Scientist: The surface this nanobody covers is mostly loop and strand, with a little helix, on a ketosteroid isomerase-related protein from Actinomycetota.

The target sequence is: MGEAREITDRLLDAYIAGDRDALVRLYATDAVAETPDAPRIEGGTAIADYLMAVRRAFPDAGRESTTRYESGDTAIDEGFFVGTHTEALITAEGLEVPPTGRSVRLRECNIVTVKDGMAVSHRQYFDQLDLMSQLGLVEPGGDTGSSRDAPSTDTSR

The starting binder, our first lead, is: QVQLQESGGGLVQAGSSLRLACAATGSTSNIVIMGWYRQAPGKQRGMVAIIQSDGETYYADSVKGRFTISRDNAKNTVYLQMNSLKPEDTATYYCHALSVDIGGGRIPLSSYWGQGTQVTVSS

Computed backbone of the complex, before any changes:
Amino acid sequence: MGEAREITDRLLDAYIAGDRDALVRLYATDAVAETPDAPRIEGGTAIADYLMAVRRAFPDAGRESTTRYESGDTAIDEGFFVGTHTEALITAEGLEVPPTGRSVRLRECNIVTVKDGMAVSHRQYFDQLDLMSQLGLVEPGGDTGSSRDAPSTDTSR
Amino acid sequence: QVQLQESGGGLVQAGSSLRLACAATGSTSNIVIMGWYRQAPGKQRGMVAIIQSDGETYYADSVKGRFTISRDNAKNTVYLQMNSLKPEDTATYYCHALSVDIGGGRIPLSSYWGQGTQVTVSS
């Protein structure tokens, strides 16, 4: 178990715990992050703030790690972000997604590169359409065989 | 591309009821959430109630059991029935719609807001 794995594990734990101060200490000042739902995030403080905005939208957030890898200075964590969407999710660009009350189990991958005991690069991958579908914002699975005229008692449409 | 028009606000005594309406016009077929927010002077705007296109609803704890959101799909209108009003419900009430906008950039969602309607509840 190397330094990249150790720092990455602490970083992901701090995120789920909602510990902003720990996140700021674990990211290098000039760290960069990439994620599907924000422009490239530059600076450890900005990355921590982004993660805290997501964490606040899901106050019961948890994580189910399935696979952990390490290659040199880079750690990879595959797993699921889990939580219930009970607070507004305000995106990095200011879009407000109202609380939906829906629970999510979102498959994600985190790739973290560590230098001098701090994360310098964090790349996050998840299927944004899957997230939107779990939140009830789009139809699940597209048009793969479900009738859009299927019997329903829902009159809100 | 979506326009929201609120109505039904006013001044009422505590314990009274009001019904707010929000009519949506324009490109309404892609609206996936409609709802109501409120903002009192000196406070942050907060969600009151939302209704998704599949009929699922969600309410702020402060209004559960007193407020009901509903939708008339034929009119593209959502309603907020507000019963047992309290002075703490005094606020400007804003209609909000969230629409899927597949060509709209990084996140394919757009928000639209009405101009607001005042609700004042006197003790």
């Amino acid at each position: 178990m190397g330094e990249a794995r150790e720092i990455t594990d602490r970083l992901l734990d701090a995120y789920i715990a909602g510990d902003r101060d720990a996140l700021v200490r674990l990211y290098a000042t000039d760290a960069v992050a990439e994620t599907p739902d924000a422009p490239r995030i530059e600076g450890g403080t900005a990355i921590a703030d982004y993660l805290m905005a997501v964490r606040r939208a899901f106050p019961d957030a948890g994580r189910e790690s399935t696979t952990r890898y390490e290659s040199g200075d880079t750690a990879i964590d595959e797993g699921f972000f889990v939580g219930t969407h009970t607070e507004a999710l305000i995106t990095a660009e200011g879009l407000e997604v109202p609380p939906t009350g829906r629970s999510v189990r979102l498959r994600e991958c985190n790739i973290v590169t560590v230098k001098d005991g701090m994360a310098v690069s964090h790349r996050q991958y998840f299927d944004q359409l899957d997230l939107m579908s779990q939140l009830g914002l789009v139809e699940p699975g597209g048009d793969t065989g479900s009738s859009r005229d299927a019997p329903s008692t829902d009159t809100s449409r | 591309q979506v326009q929201l028009q609120e109505s039904g606000g006013g001044l009422v005594q505590a314990g009274s009821s009001l019904r707010l309406a929000c009519a949506a016009t324009g490109s309404t077929s892609n609206i996936v959430i409609m709802g109501w927010y409120r903002q009192a002077p000196g406070k942050q705007r907060g969600m009151v109630a939302i209704i998704q296109s599949d009929g699922e609803t969600y309410y702020a704890d402060s209004v559960k059991g007193r407020f009901t959101i509903s939708r008339d799909n034929a009119k593209n209108t959502v309603y907020l029935q507000m019963n047992s009003l309290k002075p703490e419900d005094t606020a400007t009430y804003y209609c909000h719609a969230l629409s899927v906008d597949i060509g709209g950039g990084r996140i394919p969602l757009s928000s639209y807001w009405g101009q607001g309607t005042q609700v004042t509840v006197s003790s």

Numbering runs sequentially along each chain, not by an antibody scheme. What evidence do we have?

Colleague: All the structures and binding effects are computed predictions, with no laboratory measurement behind them.

Scientist: Is I107G with L109W tolerated without loss of affinity?

Colleague: No, predicted affinity falls sharply. In the binder's CDR3, Ile107 rests against target Asp37, Thr91 and Leu95, and Leu109 against target Leu95 and Met132. The variant has no reliable placement. Glycine removes a nonpolar side chain and tryptophan may crowd its site, so either could be responsible.

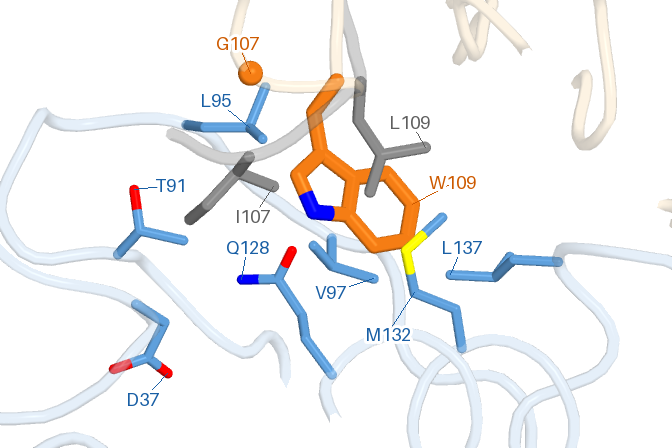
I107G and L109W overlaid on the lead's pose near target Asp37, Leu95 and Met132, with old side chains gray, new ones orange and target residues blue. Each close-up shows one of several predicted models, with close polar atoms joined by dashes; some don't hold up in repeat predictions, and the text doesn't count them.

Scientist: True or false: L98P with V100G strengthens binding.

Colleague: False; modelled binding gets much weaker, with no dependable pose. In CDR3, Leu98 lies against target Leu137, while Val100 only grazes target Leu137 and Val138. Proline restricts the backbone and glycine loosens it, so the pair may disturb the loop's shape as well as its packing.

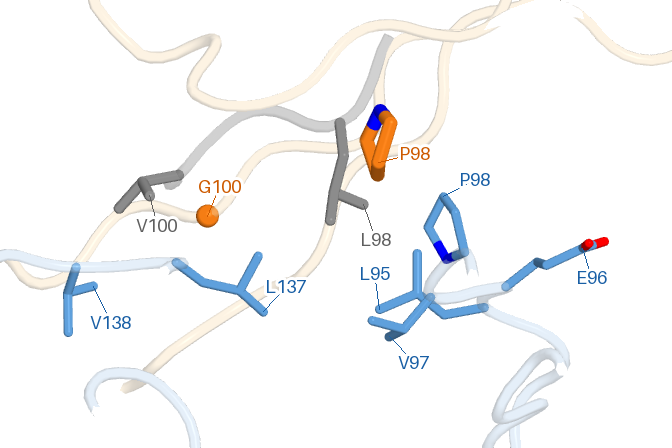
L98P and V100G overlaid on the lead's pose near target Pro98, Leu137 and Val138.

Scientist: Would S53T with I107Y bind any differently from the current lead?

Colleague: No, essentially no differently, by prediction. Binder position 53 in CDR2 makes no lasting contact either way. The pose shifts, and Tyr107 meets target Asp37, Ala38 and Pro39, hydrogen bonding to the Ala38 backbone. Binder Arg106 loses its packing on those same residues, suggesting an even trade.

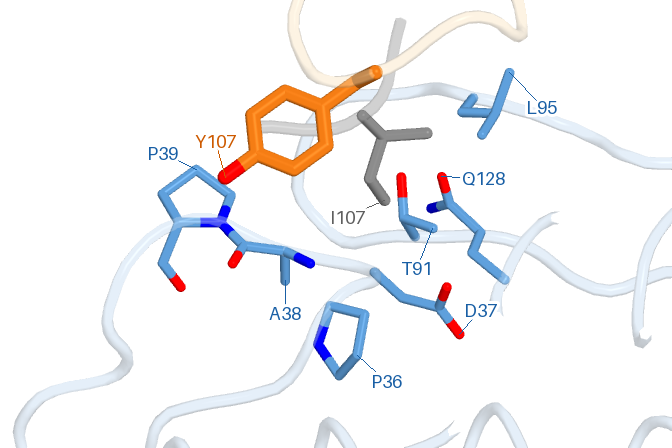
I107Y beside target Asp37, Ala38 and Pro39.

Scientist: Explain whether the I33R and R106F variant gains or loses affinity.

Colleague: It loses a great deal of predicted affinity, and its placement is uncertain. Ile33 in CDR1 touches target Pro98 and Leu137, a nonpolar setting that probably disfavors a charge. Arg106 in CDR3 forms a salt bridge with target Glu93 and a hydrogen bond to the target's Ala38 backbone, which a phenylalanine side chain cannot do. The two effects can't be separated.

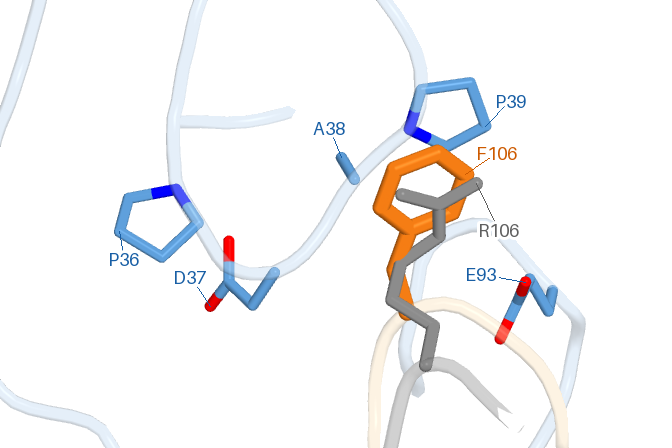
R106F near target Asp37, Ala38, Pro39 and Glu93.

Scientist: What's the binding outcome of G55D with L109F?

Colleague: No meaningful shift is predicted. Position 55 in CDR2 stays without a steady partner. Phe109 keeps leucine's contacts with target Leu95 and Met132 and also reaches Leu137. That gain may be offset as binder Arg106 loses its salt bridge and Ile107 leaves target Thr91 and Leu95.

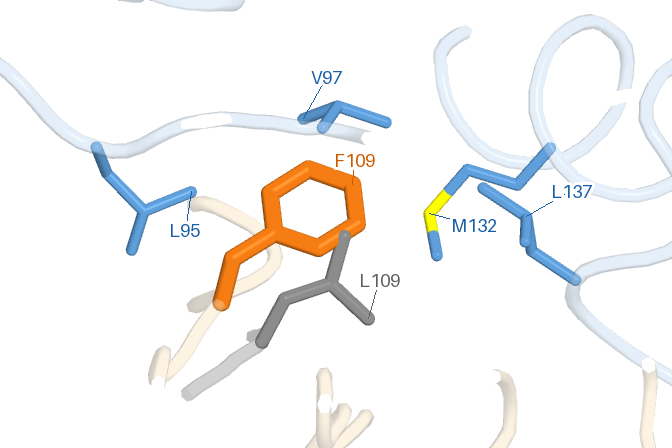
L109F among target Leu95, Val97, Met132 and Leu137.

Scientist: If the current lead acquires Y58L and S111A, which direction would binding move?

Colleague: Probably nowhere; the prediction stays flat. In CDR2, Leu58 covers target Pro99 as tyrosine does, so that contact seems not to need a ring. In CDR3, Ala111 settles against target Leu95, which serine only brushes, while binder Ile107 loses touch with that leucine.

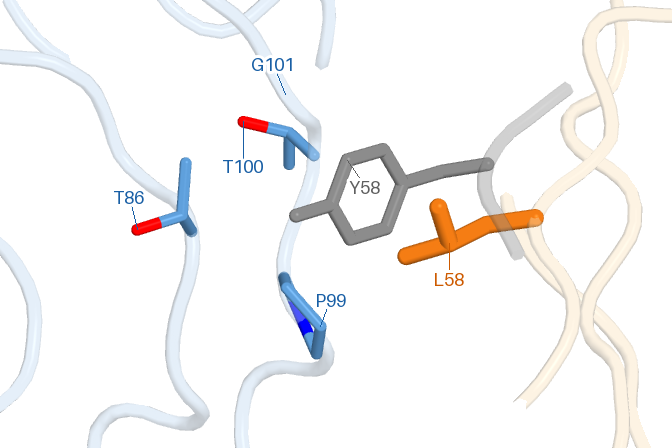
Y58L beside target Pro99, Thr100 and Gly101.

Scientist: Is D54E with P108H tolerated without loss of affinity?

Colleague: Yes, with computed affinity about unchanged. Asp54 in CDR2 pairs with target Arg102, whereas Glu54 sits near the like charge of target Glu139. His108 in CDR3 gives up proline's contact with target Met132, and binder Arg106 loses packing too, though Ile107 gains target Leu129. The contacts don't explain why this costs so little.

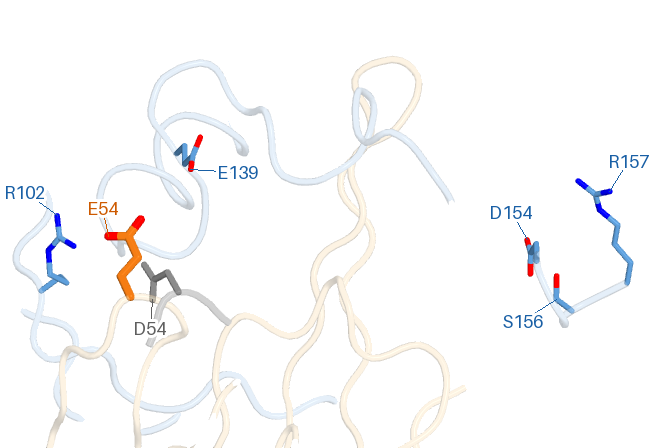
D54E with target Arg102 and Glu139.

Scientist: True or false: combining I51L, D54N, L98Q and L109F strengthens binding.

Colleague: False; binding is expected to be far weaker, and no trustworthy pose emerges. Ile51 in CDR2 has no regular target contact, and Phe109 is tolerated in an earlier variant. Asn54 removes the charge facing target Arg102, and Gln98 puts a polar amide where leucine meets target Leu137. Losing that leucine is a plausible cause, but it isn't isolated.

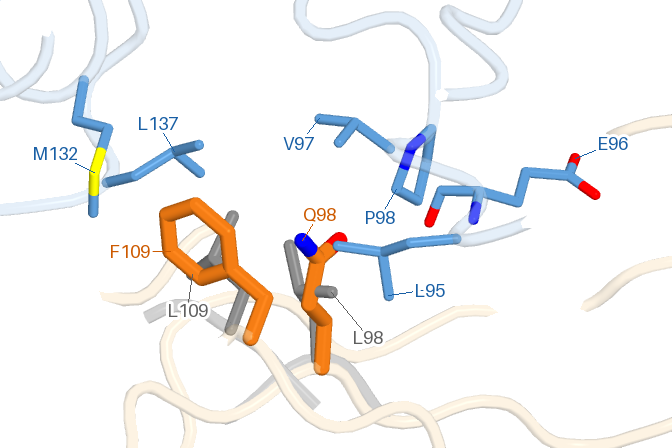
L98Q and L109F overlaid on the lead's pose near target Leu95, Met132 and Leu137.

Scientist: Would Y58R with I102V leave the nanobody binding any differently?

Colleague: Yes, more strongly in the prediction, so this variant replaces the starting design as the current lead. Where Tyr58 contacts target Pro99, the long, flexible Arg58 lies along target Thr100 and Gly101. Position 102 in CDR3 has no stable contact before or after. Binder His96 gains a hydrogen bond to the target's Glu96 backbone, and binder Leu98 reaches target Pro98. These gains may outweigh lost contacts with target Glu93 and Thr91.

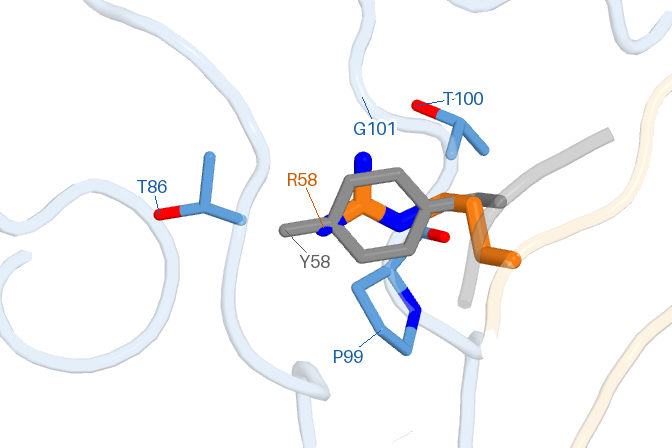
Y58R beside target Pro99, Thr100 and Gly101.

Scientist: Explain whether adding Q52M and H96Y gains or loses affinity.

Colleague: It gains predicted affinity, and both substitutions carry forward. In CDR2, Gln52 hydrogen bonds to the target's Thr100 backbone; Met52 instead fits against target Thr100, Arg102 and Gly136, a site that may suit a pliable nonpolar chain. In CDR3, Tyr96 keeps histidine's bond to the target's Glu96 backbone and its contact with Pro98. Binder Leu98 loses some packing. Either substitution could supply the net gain.

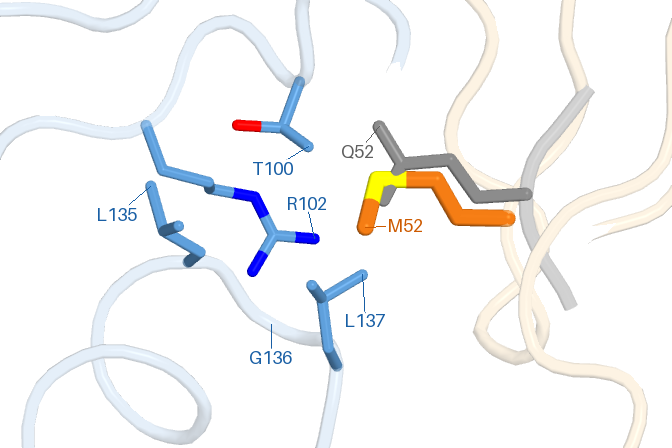
Q52M among target Thr100, Arg102 and Gly136.

Scientist: What's the binding outcome of I33L, Y96I, I107V and L109S together?

Colleague: A predicted reduction, with a shifted pose. Leu33 preserves isoleucine's contacts, but Ile96 loses the hydrogen bond to target Glu96. Small, polar Ser109 leaves target Met132 and only skims Leu95. Val107 moves from target Asp37 and Thr91 to Met132, and binder Arg106 loses its bond to target Ala38. New packing elsewhere apparently fails to compensate.

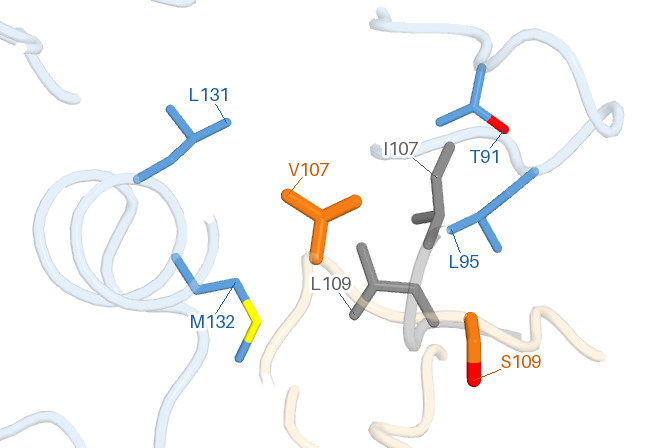
I107V and L109S near target Thr91, Leu95 and Met132, with the old binder overlaid on the new pose.

Scientist: Suppose the current lead acquires V32T, I107V, S110G and S111D. Which way would binding move?

Colleague: Upward, according to the prediction, and all four are kept. Thr32 in CDR1 resembles valine in shape and still touches target Leu137, while adding a hydrogen bond to its backbone. Asp111 turns serine's glancing contacts into packing against target Leu95 and a hydrogen bond to the Glu96 backbone. Val107 keeps target Asp37 but loses Thr91, and Gly110 remains marginal. Binder Val100 and Val102 also reach target Thr144 and Gly145. The new hydrogen bonds plausibly help, though no single substitution can take credit.

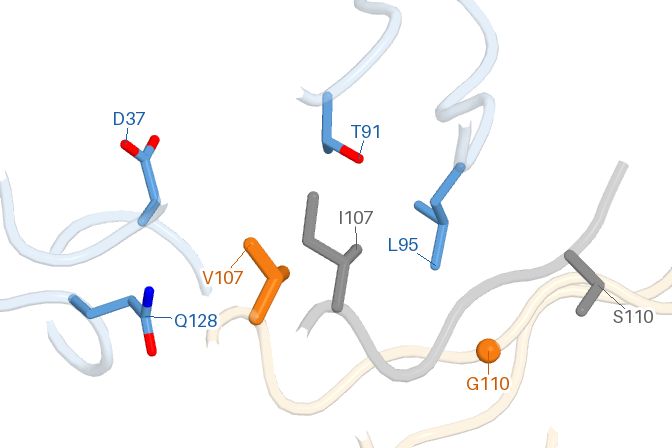
I107V and S110G near target Asp37, Thr91, Leu95 and Gln128.

Scientist: Is T32N with D111S tolerated without loss of affinity?

Colleague: No, modelled affinity drops. Asn32 retains both interactions with target Leu137. Ser111 still touches target Leu95 but lacks the bond to the Glu96 backbone, and the contacts with target Thr144 and Gly145 disappear. This suggests that Asp111 matters, without ruling out a cost from Asn32.

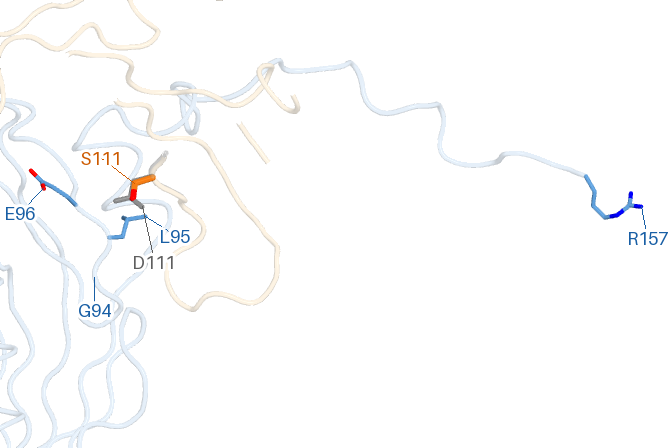
D111S beside target Gly94, Leu95 and Glu96.

Scientist: True or false: S27L with D54E strengthens binding.

Colleague: False; computed binding is essentially unchanged, so the current lead stays. Neither residue at CDR1 position 27 engages the target consistently. Glu54 again trades the salt bridge with target Arg102 for a place near Glu139, and some packing elsewhere is lost. That bridge appears dispensable, perhaps because water competes for such charges.

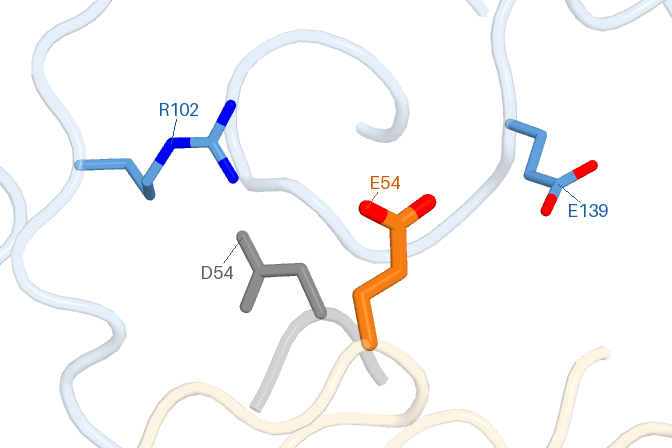
D54E near target Arg102 and Glu139.

Scientist: Would S27T with Y96V bind any differently from the current lead?

Colleague: Yes, far more weakly by prediction, with no convincing pose. Binder Ser27 has no steady contact, so suspicion falls on position 96. Valine is short and cannot offer a side-chain hydrogen bond to the target's Glu96 backbone, a limitation it shares with isoleucine.

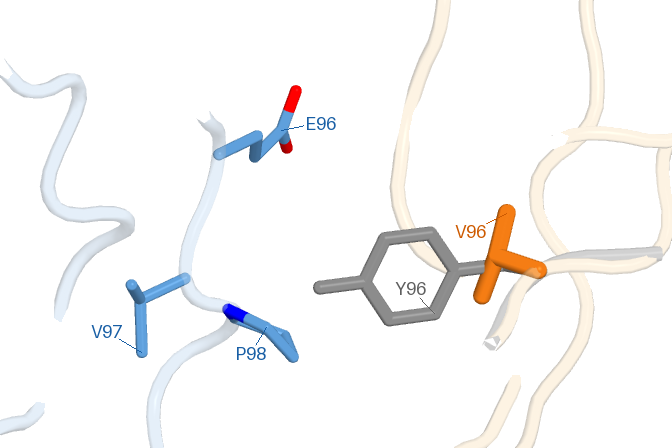
Y96V overlaid on the lead's pose near target Glu96, Val97 and Pro98.

Scientist: Which design comes out best overall?

Colleague: The one carrying V32T, Q52M, Y58R, H96Y, I102V, I107V, S110G and S111D. It is predicted to bind far better than the start, with a confidently modelled interface.

Its sequence is: QVQLQESGGGLVQAGSSLRLACAATGSTSNITIMGWYRQAPGKQRGMVAIIMSDGETRYADSVKGRFTISRDNAKNTVYLQMNSLKPEDTATYYCYALSVDVGGGRVPLGDYWGQGTQVTVSS

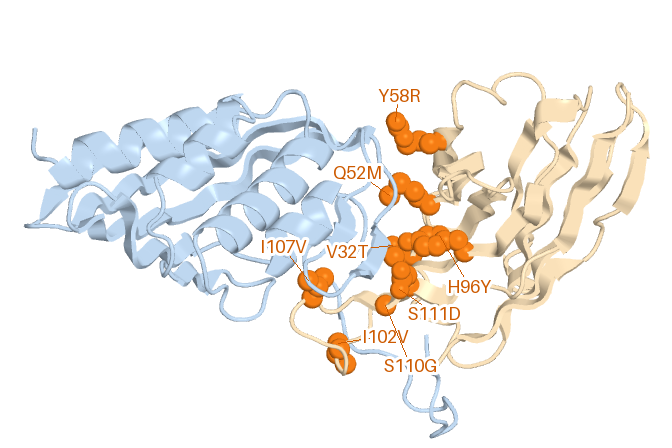
The whole final complex, with the target pale blue, the binder pale orange and side chains that differ from the start as orange spheres.

Scientist: So what does this target want from a binder?

Colleague: The predictions favor nonpolar cover for target Leu95, Pro98, Met132 and Leu137, supplied by binder Ile33, Leu98 and leucine or phenylalanine at 109. They also favor hydrogen bonds to the target's backbone: from binder Tyr96 and Asp111 to Glu96, from Thr32 to Leu137, and from Arg106 to Ala38. Long side chains, binder Met52 and Arg58, suit the area around target Thr100, while binder positions 27, 53, 54 and 55 appear more forgiving.

Because the substitutions come in groups, the warnings are inferences. In the binder, avoid a charge at 33, proline or a polar residue at 98, and valine or isoleucine at 96. Be equally wary of phenylalanine at 106, glycine at 107, and serine or tryptophan at 109.